# Reading a minibinder's interface with ThiS

The surface our binder covers is a largely hydrophobic patch of beta strand, bordered by loops and a short helix. It belongs to ThiS, a sulfur carrier protein from Vibrio caribbeanicus. Nothing here is tested at the bench: the structures and all effects on binding are computed.

Target sequence: MTLEKHLSSRVSERVDNNTVNILLNGESRQVHQNSSLYTLVKQEKLIDRGVVIAINNQIIPHHQWEQKLMVEGDNISIFQAIAGG

Starting binder, 85 residues: QKSQRRQLLEVLKNLLKRLGANDAAREIENAEERGEEEEVVREVTEFAPKRLEDFDPGDPHGHRRSELEELLELAEIFEALVTAQ

Computed backbone of the complex, before any changes:
């Protein structure tokens, strides 16, 4: 009980270089603090059409991606029919 | 994969509620309980283009049109996921 609590806390404390931890389609990712969804789109090499992004089950329309900043603990879902790679 | 479909349906229901289509969102919730969400989402997909045409192209803010475009994209993605099974 106590050991697992310590490991969990230590993992959280290892955030460096002004990064935040997010979930991207269920997988942990670190992004720079103050990074927008548009930055994530470019990093994942997504096309603009046929892609929908939600944060915590709320759609973020395409026109808001440049202004929507990711924060610690955001659960981000990217929906796309074509897996780009 | 099943969790991505489930997340997509949650986002879809939330968007429908935001657009004032609470009856459609309720239909999807009921269909999920019966395992029949594929048929209901197909019905939403058939109606989404008609709702987009009802919007005035001169909408100065474009908020409802933007959300309807996201709905259409989300429904197309869902159908692609269902077809890939």
């Amino acid at each position: 009980m106590t050991l697992e609590k310590h490991l969990s806390s230590r993992v959280s404390e290892r955030v460096d270089n002004n990064t935040v931890n997010i979930l991207l389609n269920g997988e942990s990712r670190q992004v720079h603090q103050n990074s927008s969804l548009y930055t994530l789109v470019k990093q994942e090499k997504l096309i603009d059409r046929g892609v929908v992004i939600a944060i915590n089950n709320q759609i973020i329309p395409h026109h808001q991606w440049e202004q929507k900043l990711m924060v610690e603990g955001d659960n981000i879902s990217i929906f796309q029919a074509i897996a780009g790679g | 994969q099943k969790s991505q479909r489930r997340q997509l349906l949650e986002v879809l229901k939330n968007l429908l509620k935001r657009l004032g289509a609470n009856d459609a969102a309720r239909e999807i919730e009921n269909a999920e309980e019966r395992g029949e969400e594929e048929e209901v989402v197909r019905e939403v997909t058939e109606f989404a283009p008609k709702r987009l045409e009802d919007f005035d192209p001169g909408d100065p803010h474009g908020h409802r049109r933007s959300e309807l475009e996201e709905l259409l994209e989300l429904a197309e993605i869902f159908e692609a996921l269902v077809t890939a099974q």

The binder lays two helices across this patch. Helix 1 meets target A54, N57, I59 and F79, while helix 4 runs from target H62 and H63, past V52 and F79, to A81. Every substitution is in the binder, and each variant is built on, and compared with, the best design so far.

## 1. Position 74

We begin with L to F at position 74, which is predicted to be very harmful. The leucine, on helix 4, rests against target V52 and F79. With phenylalanine, the complex cannot be modelled reliably, so we have no new contacts to read. The rigid ring is probably too bulky for this space.

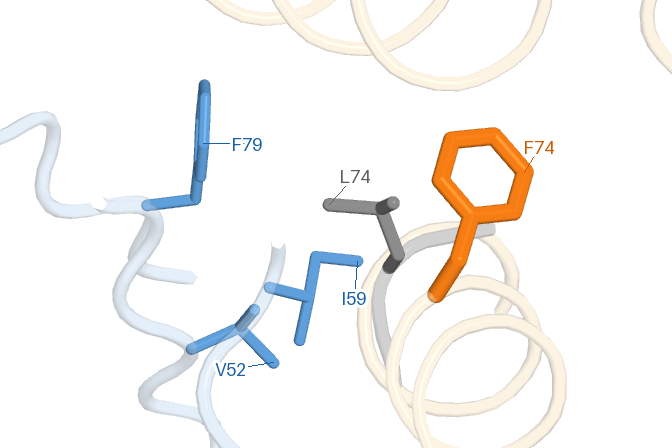
L to F at position 74 beside target V52, I59 and F79, with the old side chain gray, the new one orange and the target blue. Here and below, any dashes link polar atoms that lie close in one sampled model; the discussion ignores those that don't recur across predictions.

## 2. Positions 70 and 73

With E to Q at position 70 and E to D at position 73, the modelled interaction gets weaker. Binder E70 lies against target I59 and P61 and hydrogen-bonds to both the backbone and side chain of H62. Glutamine retains only I59. The shorter D73 hardly reaches target V52, although binder L74 gains contact with I59. Losing the hydrogen bonds is a plausible cause, but we cannot separate the two substitutions.

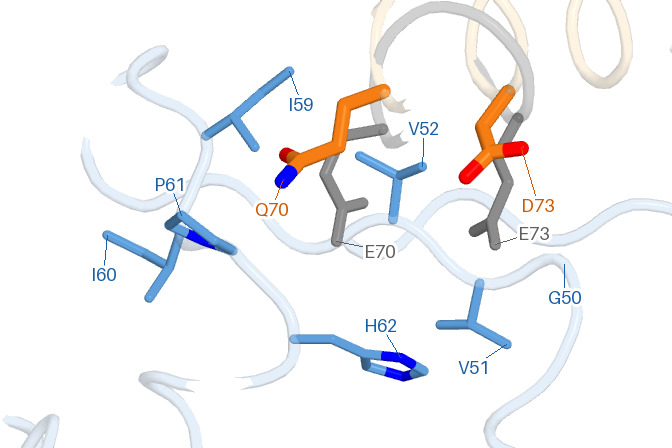
E to Q at position 70 and E to D at position 73, near target V52, I59, P61 and H62.

## 3. Positions 66 and 77

Combining S to H at position 66 with I to S at position 77 is predicted to be very harmful. Before, binder S66 hydrogen-bonds to target H63, and I77 covers target V52, F79 and Q80. Afterwards, no trustworthy arrangement emerges. Serine would leave that hydrophobic surface poorly covered, though the larger histidine may also interfere.

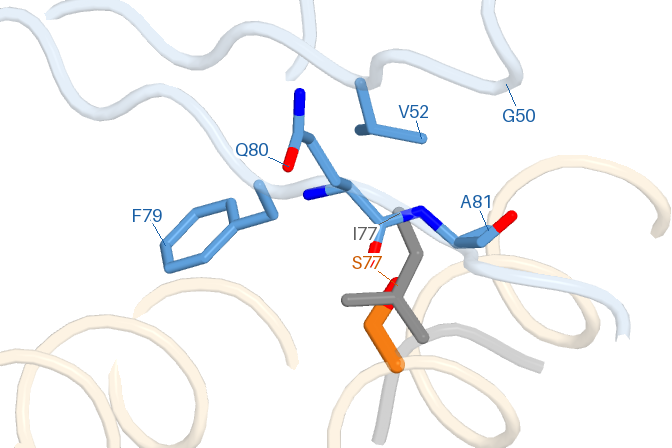
I to S at position 77, near target V52, F79 and Q80.

## 4. Positions 10 and 73

Next come E to Q at position 10 and E to Y at position 73, and the modelled interaction weakens. Q10, on helix 1, only grazes target N57, and Y73 touches target V52 as glutamate does. Elsewhere, binder R18 loses its hydrogen bond to target Q58, and L74 trades target F79 for I59. Either substitution could be shifting the helices.

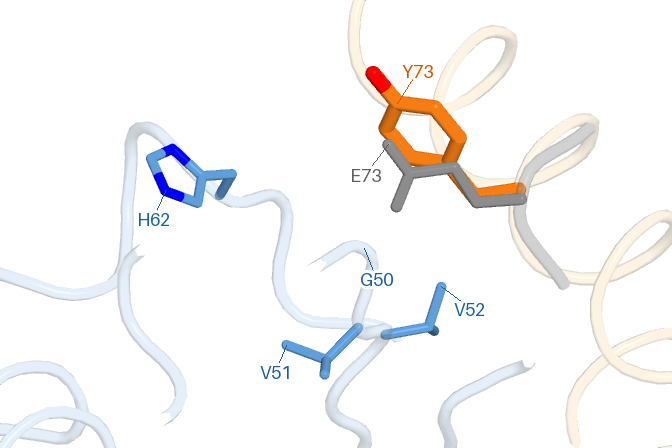
E to Y at position 73, near target G50, V51, V52 and H62.

## 5. Position 66

S to A at position 66 is predicted to be helpful. The hydrogen bond to target H63 disappears, and alanine just brushes P61 and H63, so the contacts do not explain the gain. Alanine favors helices more than serine does, which may steady helix 4. We carry A66 forward.

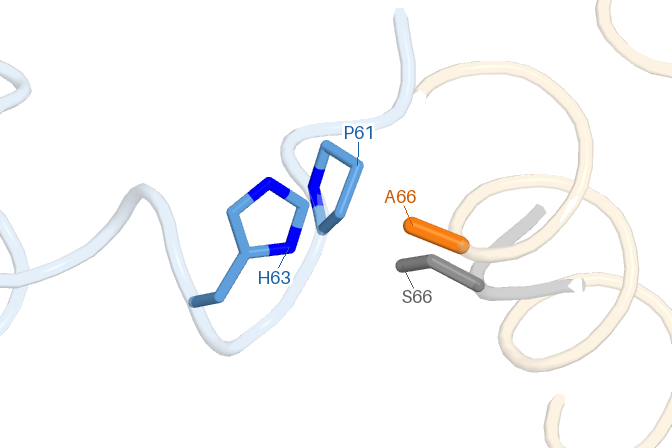
S to A at position 66, beside target P61 and H63.

## 6. Position 11

V to I at position 11 makes the modelled interaction weaker. Both side chains sit among target A54, N57, I59 and F79, but binder L74 now loses F79. The extra carbon may prop the binder away from an already snug site.

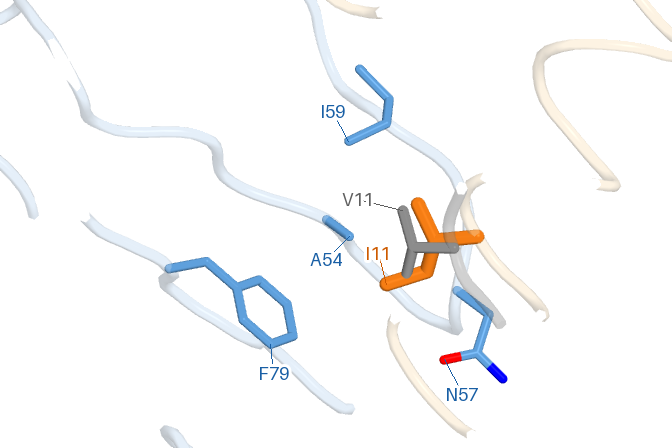
V to I at position 11, among target A54, N57, I59 and F79.

## 7. Positions 8 and 74

For L to K at position 8 together with L to I at position 74, the prediction is very harmful. Both leucines touch target F79, and L74 also meets V52. The variant has no dependable docking position. A charge beside the aromatic ring could be responsible, as could isoleucine's branching close to the backbone.

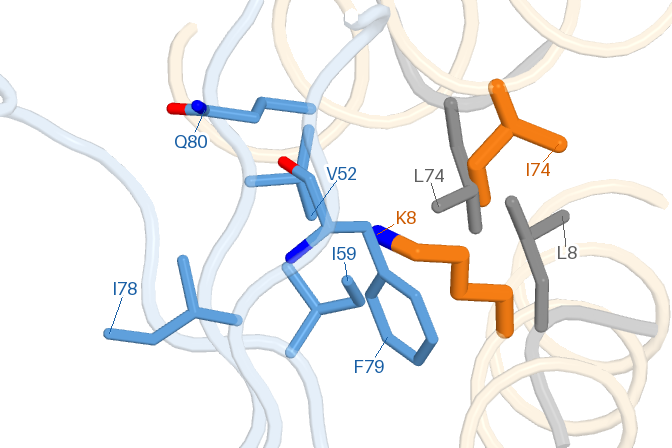
L to K at position 8 and L to I at position 74, overlaid on the earlier design's pose near target V52, I59 and F79.

## 8. Positions 73 and 80

E to L at position 73 with A to G at position 80 is predicted to be harmless, leaving things about level. Leucine extends the contact from target V52 to G50 and V51, while glycine lets go of target A81. A gain and a loss may be cancelling. Neither substitution is kept from this variant.

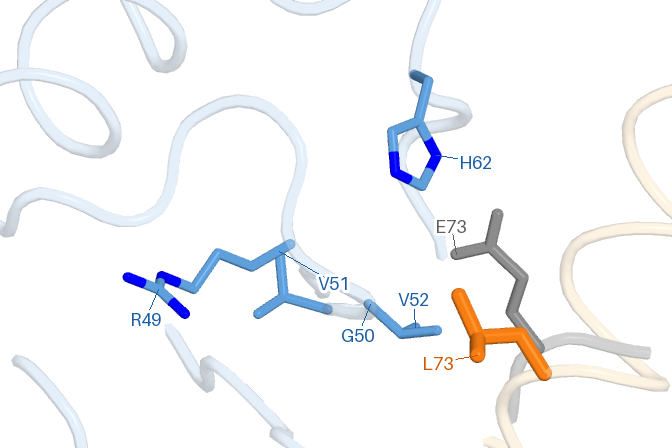
E to L at position 73, near target G50, V51 and V52.

## 9. Position 67

When we make E to I at position 67, the modelled interaction gets weaker. Glutamate, on helix 4, only skims target P61, whereas isoleucine settles against it. More contact is evidently no guarantee, and the branched side chain may fit awkwardly in this helix.

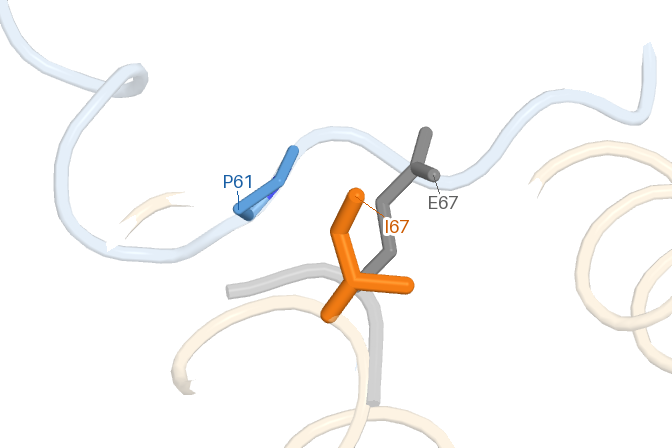
E to I at position 67, beside target P61.

## 10. Position 67

With E to L at position 67, the modelled interaction gets stronger. Leucine touches target P61 as lightly as glutamate does, so contacts offer little explanation. Removing the charge cannot be the whole story, since isoleucine does that too. Leucine's better fit to a helix may matter. L67 joins A66 in the best design so far.

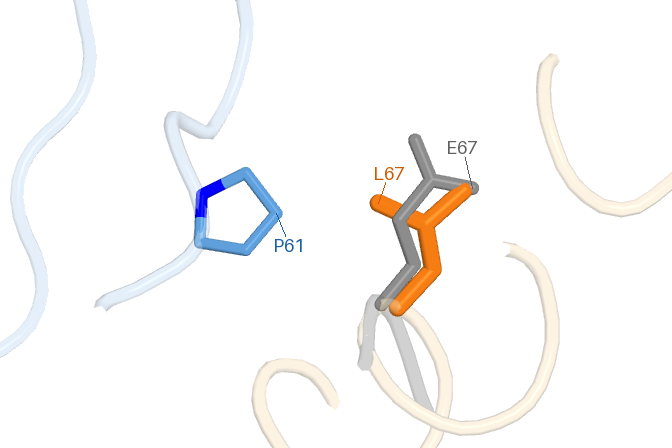
E to L at position 67, beside target P61.

## 11. Positions 4 and 8

Q to L at position 4, paired with L to E at position 8, is predicted to be very harmful. Both original residues touch target F79. L4 loses steady contact, while E8 stays against the ring, placing a charge on a hydrophobic surface. Binder Q7 also loses a hydrogen bond to target N57, and A80 leaves target A81. The damage could come from either substitution.

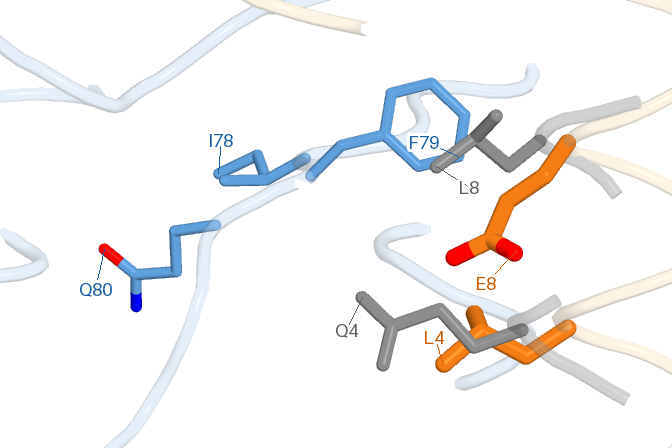
Q to L at position 4 and L to E at position 8, near target I78, F79 and Q80.

## 12. Position 8

L to M at position 8 is predicted to be harmless, with no clear gain. Methionine preserves the contact with target F79, although binder A80 slips off target A81. A flexible hydrophobic side chain seems an adequate stand-in, but we keep leucine.

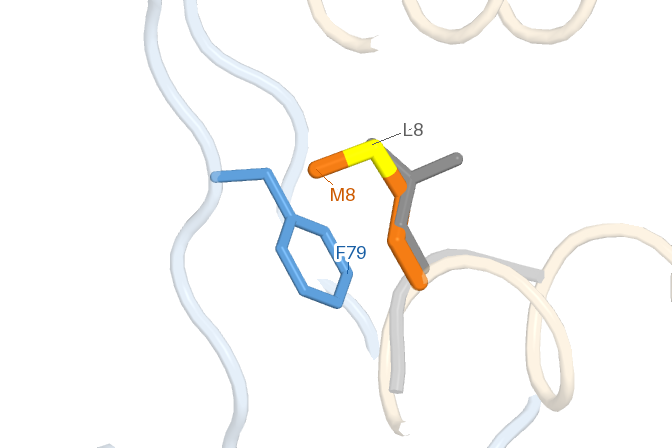
L to M at position 8, beside target F79.

## 13. Position 11

We return to V to I at position 11, now with L67 present, and the modelled interaction is again weaker. Isoleucine keeps valine's target neighbors, and binder L74 once more loses target F79. The repetition supports the idea of crowding.

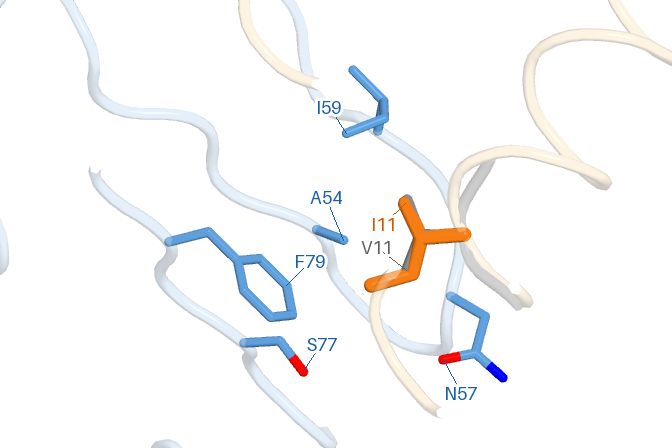
V to I at position 11, among target A54, N57, I59 and F79.

## 14. Positions 1 and 81

Q to W at position 1 plus L to S at position 81 is predicted to be harmful. Neither position holds the target steadily, before or after, yet binder A80 loses target A81. Any effect is probably indirect, perhaps a loosening of the end of helix 4 by serine.

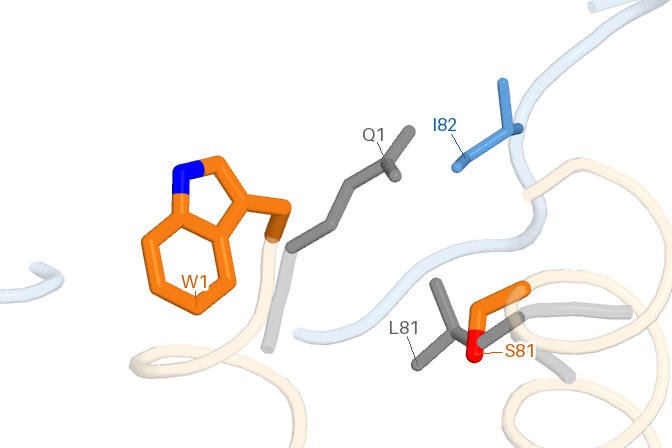
Q to W at position 1 and L to S at position 81, with target I82.

## 15. Positions 5 and 73

R to I at position 5 with E to L at position 73 is predicted to be helpful. Position 5, on helix 1, has no steady target contact either way. Binder E73 by now only brushes target G50, V51, V52 and H62, whereas leucine sits firmly against G50 and V52. That nonpolar match is an appealing explanation, but L73 is never tried alone, and I5 may contribute. Both are carried forward.

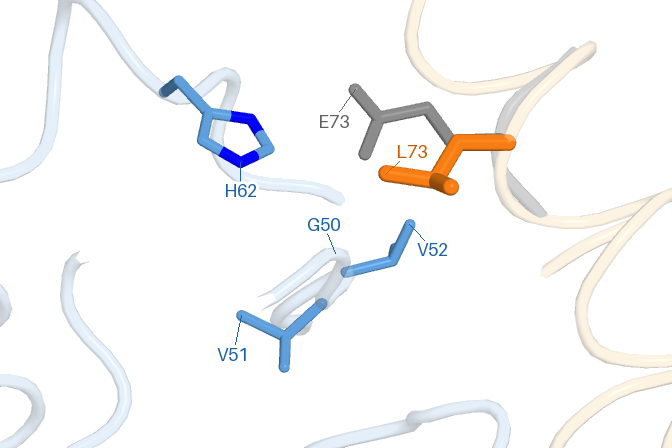
E to L at position 73, near target G50, V51, V52 and H62.

## 16. Positions 11 and 84

With V to F at position 11 and A to P at position 84, the modelled interaction gets much weaker. F11 keeps valine's target neighbors, and position 84 remains clear of the target. However, binder Q4 loses target F79, Q7 loses its hydrogen bond to target N57, and A80 loses target A81. Crowding at position 11 would fit the isoleucine results, though proline may also disrupt the end of helix 4.

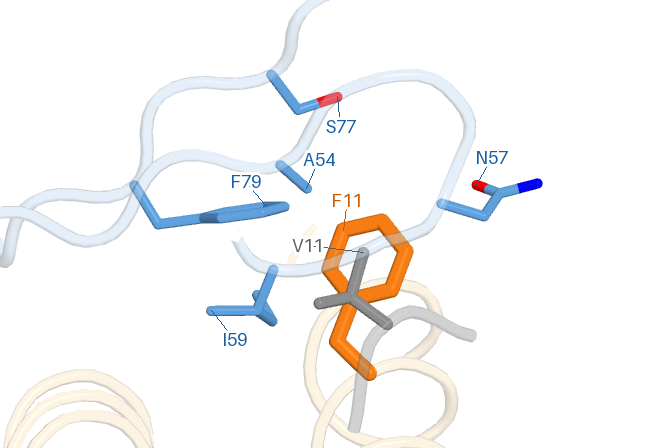
V to F at position 11, among target A54, N57, I59 and F79.

## What this target wants

The best design overall is variant 15, carrying I5, A66, L67 and L73. Its interface is modelled with confidence, and its predicted interaction is much stronger than the starting design's.

Final binder: QKSQIRQLLEVLKNLLKRLGANDAAREIENAEERGEEEEVVREVTEFAPKRLEDFDPGDPHGHRRALLEELLLLAEIFEALVTAQ

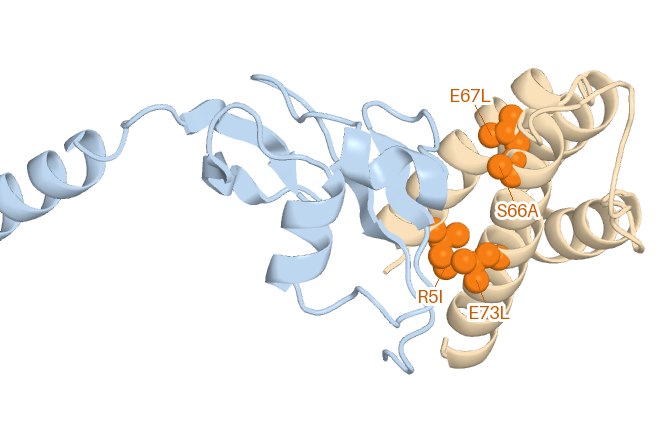
The final complex, with the target pale blue, the binder pale orange and side chains that differ from the start shown as orange spheres.

The predictions favor a closely fitted aliphatic core over target V52, A54, I59 and F79. In the binder, that means a compact valine at position 11, leucine at 74, and leucine or methionine at 8. I77 and L73 extend this cover toward the target loop at G50 and V51.

Around the core, the favored design keeps binder Q4 against target F79, and has hydrogen bonds from E70 to target H62, Q7 to target N57, and R18 to the backbone of target I59. Near target P61, the predictions prefer helix-friendly alanine at 66 and leucine at 67.

They argue against larger side chains at 11, phenylalanine at 74 and isoleucine at 67. From paired substitutions, and so with less certainty, they also discourage a charge at 8, a small polar residue at 77, aspartate or tyrosine at 73, and giving up the glutamate at 70.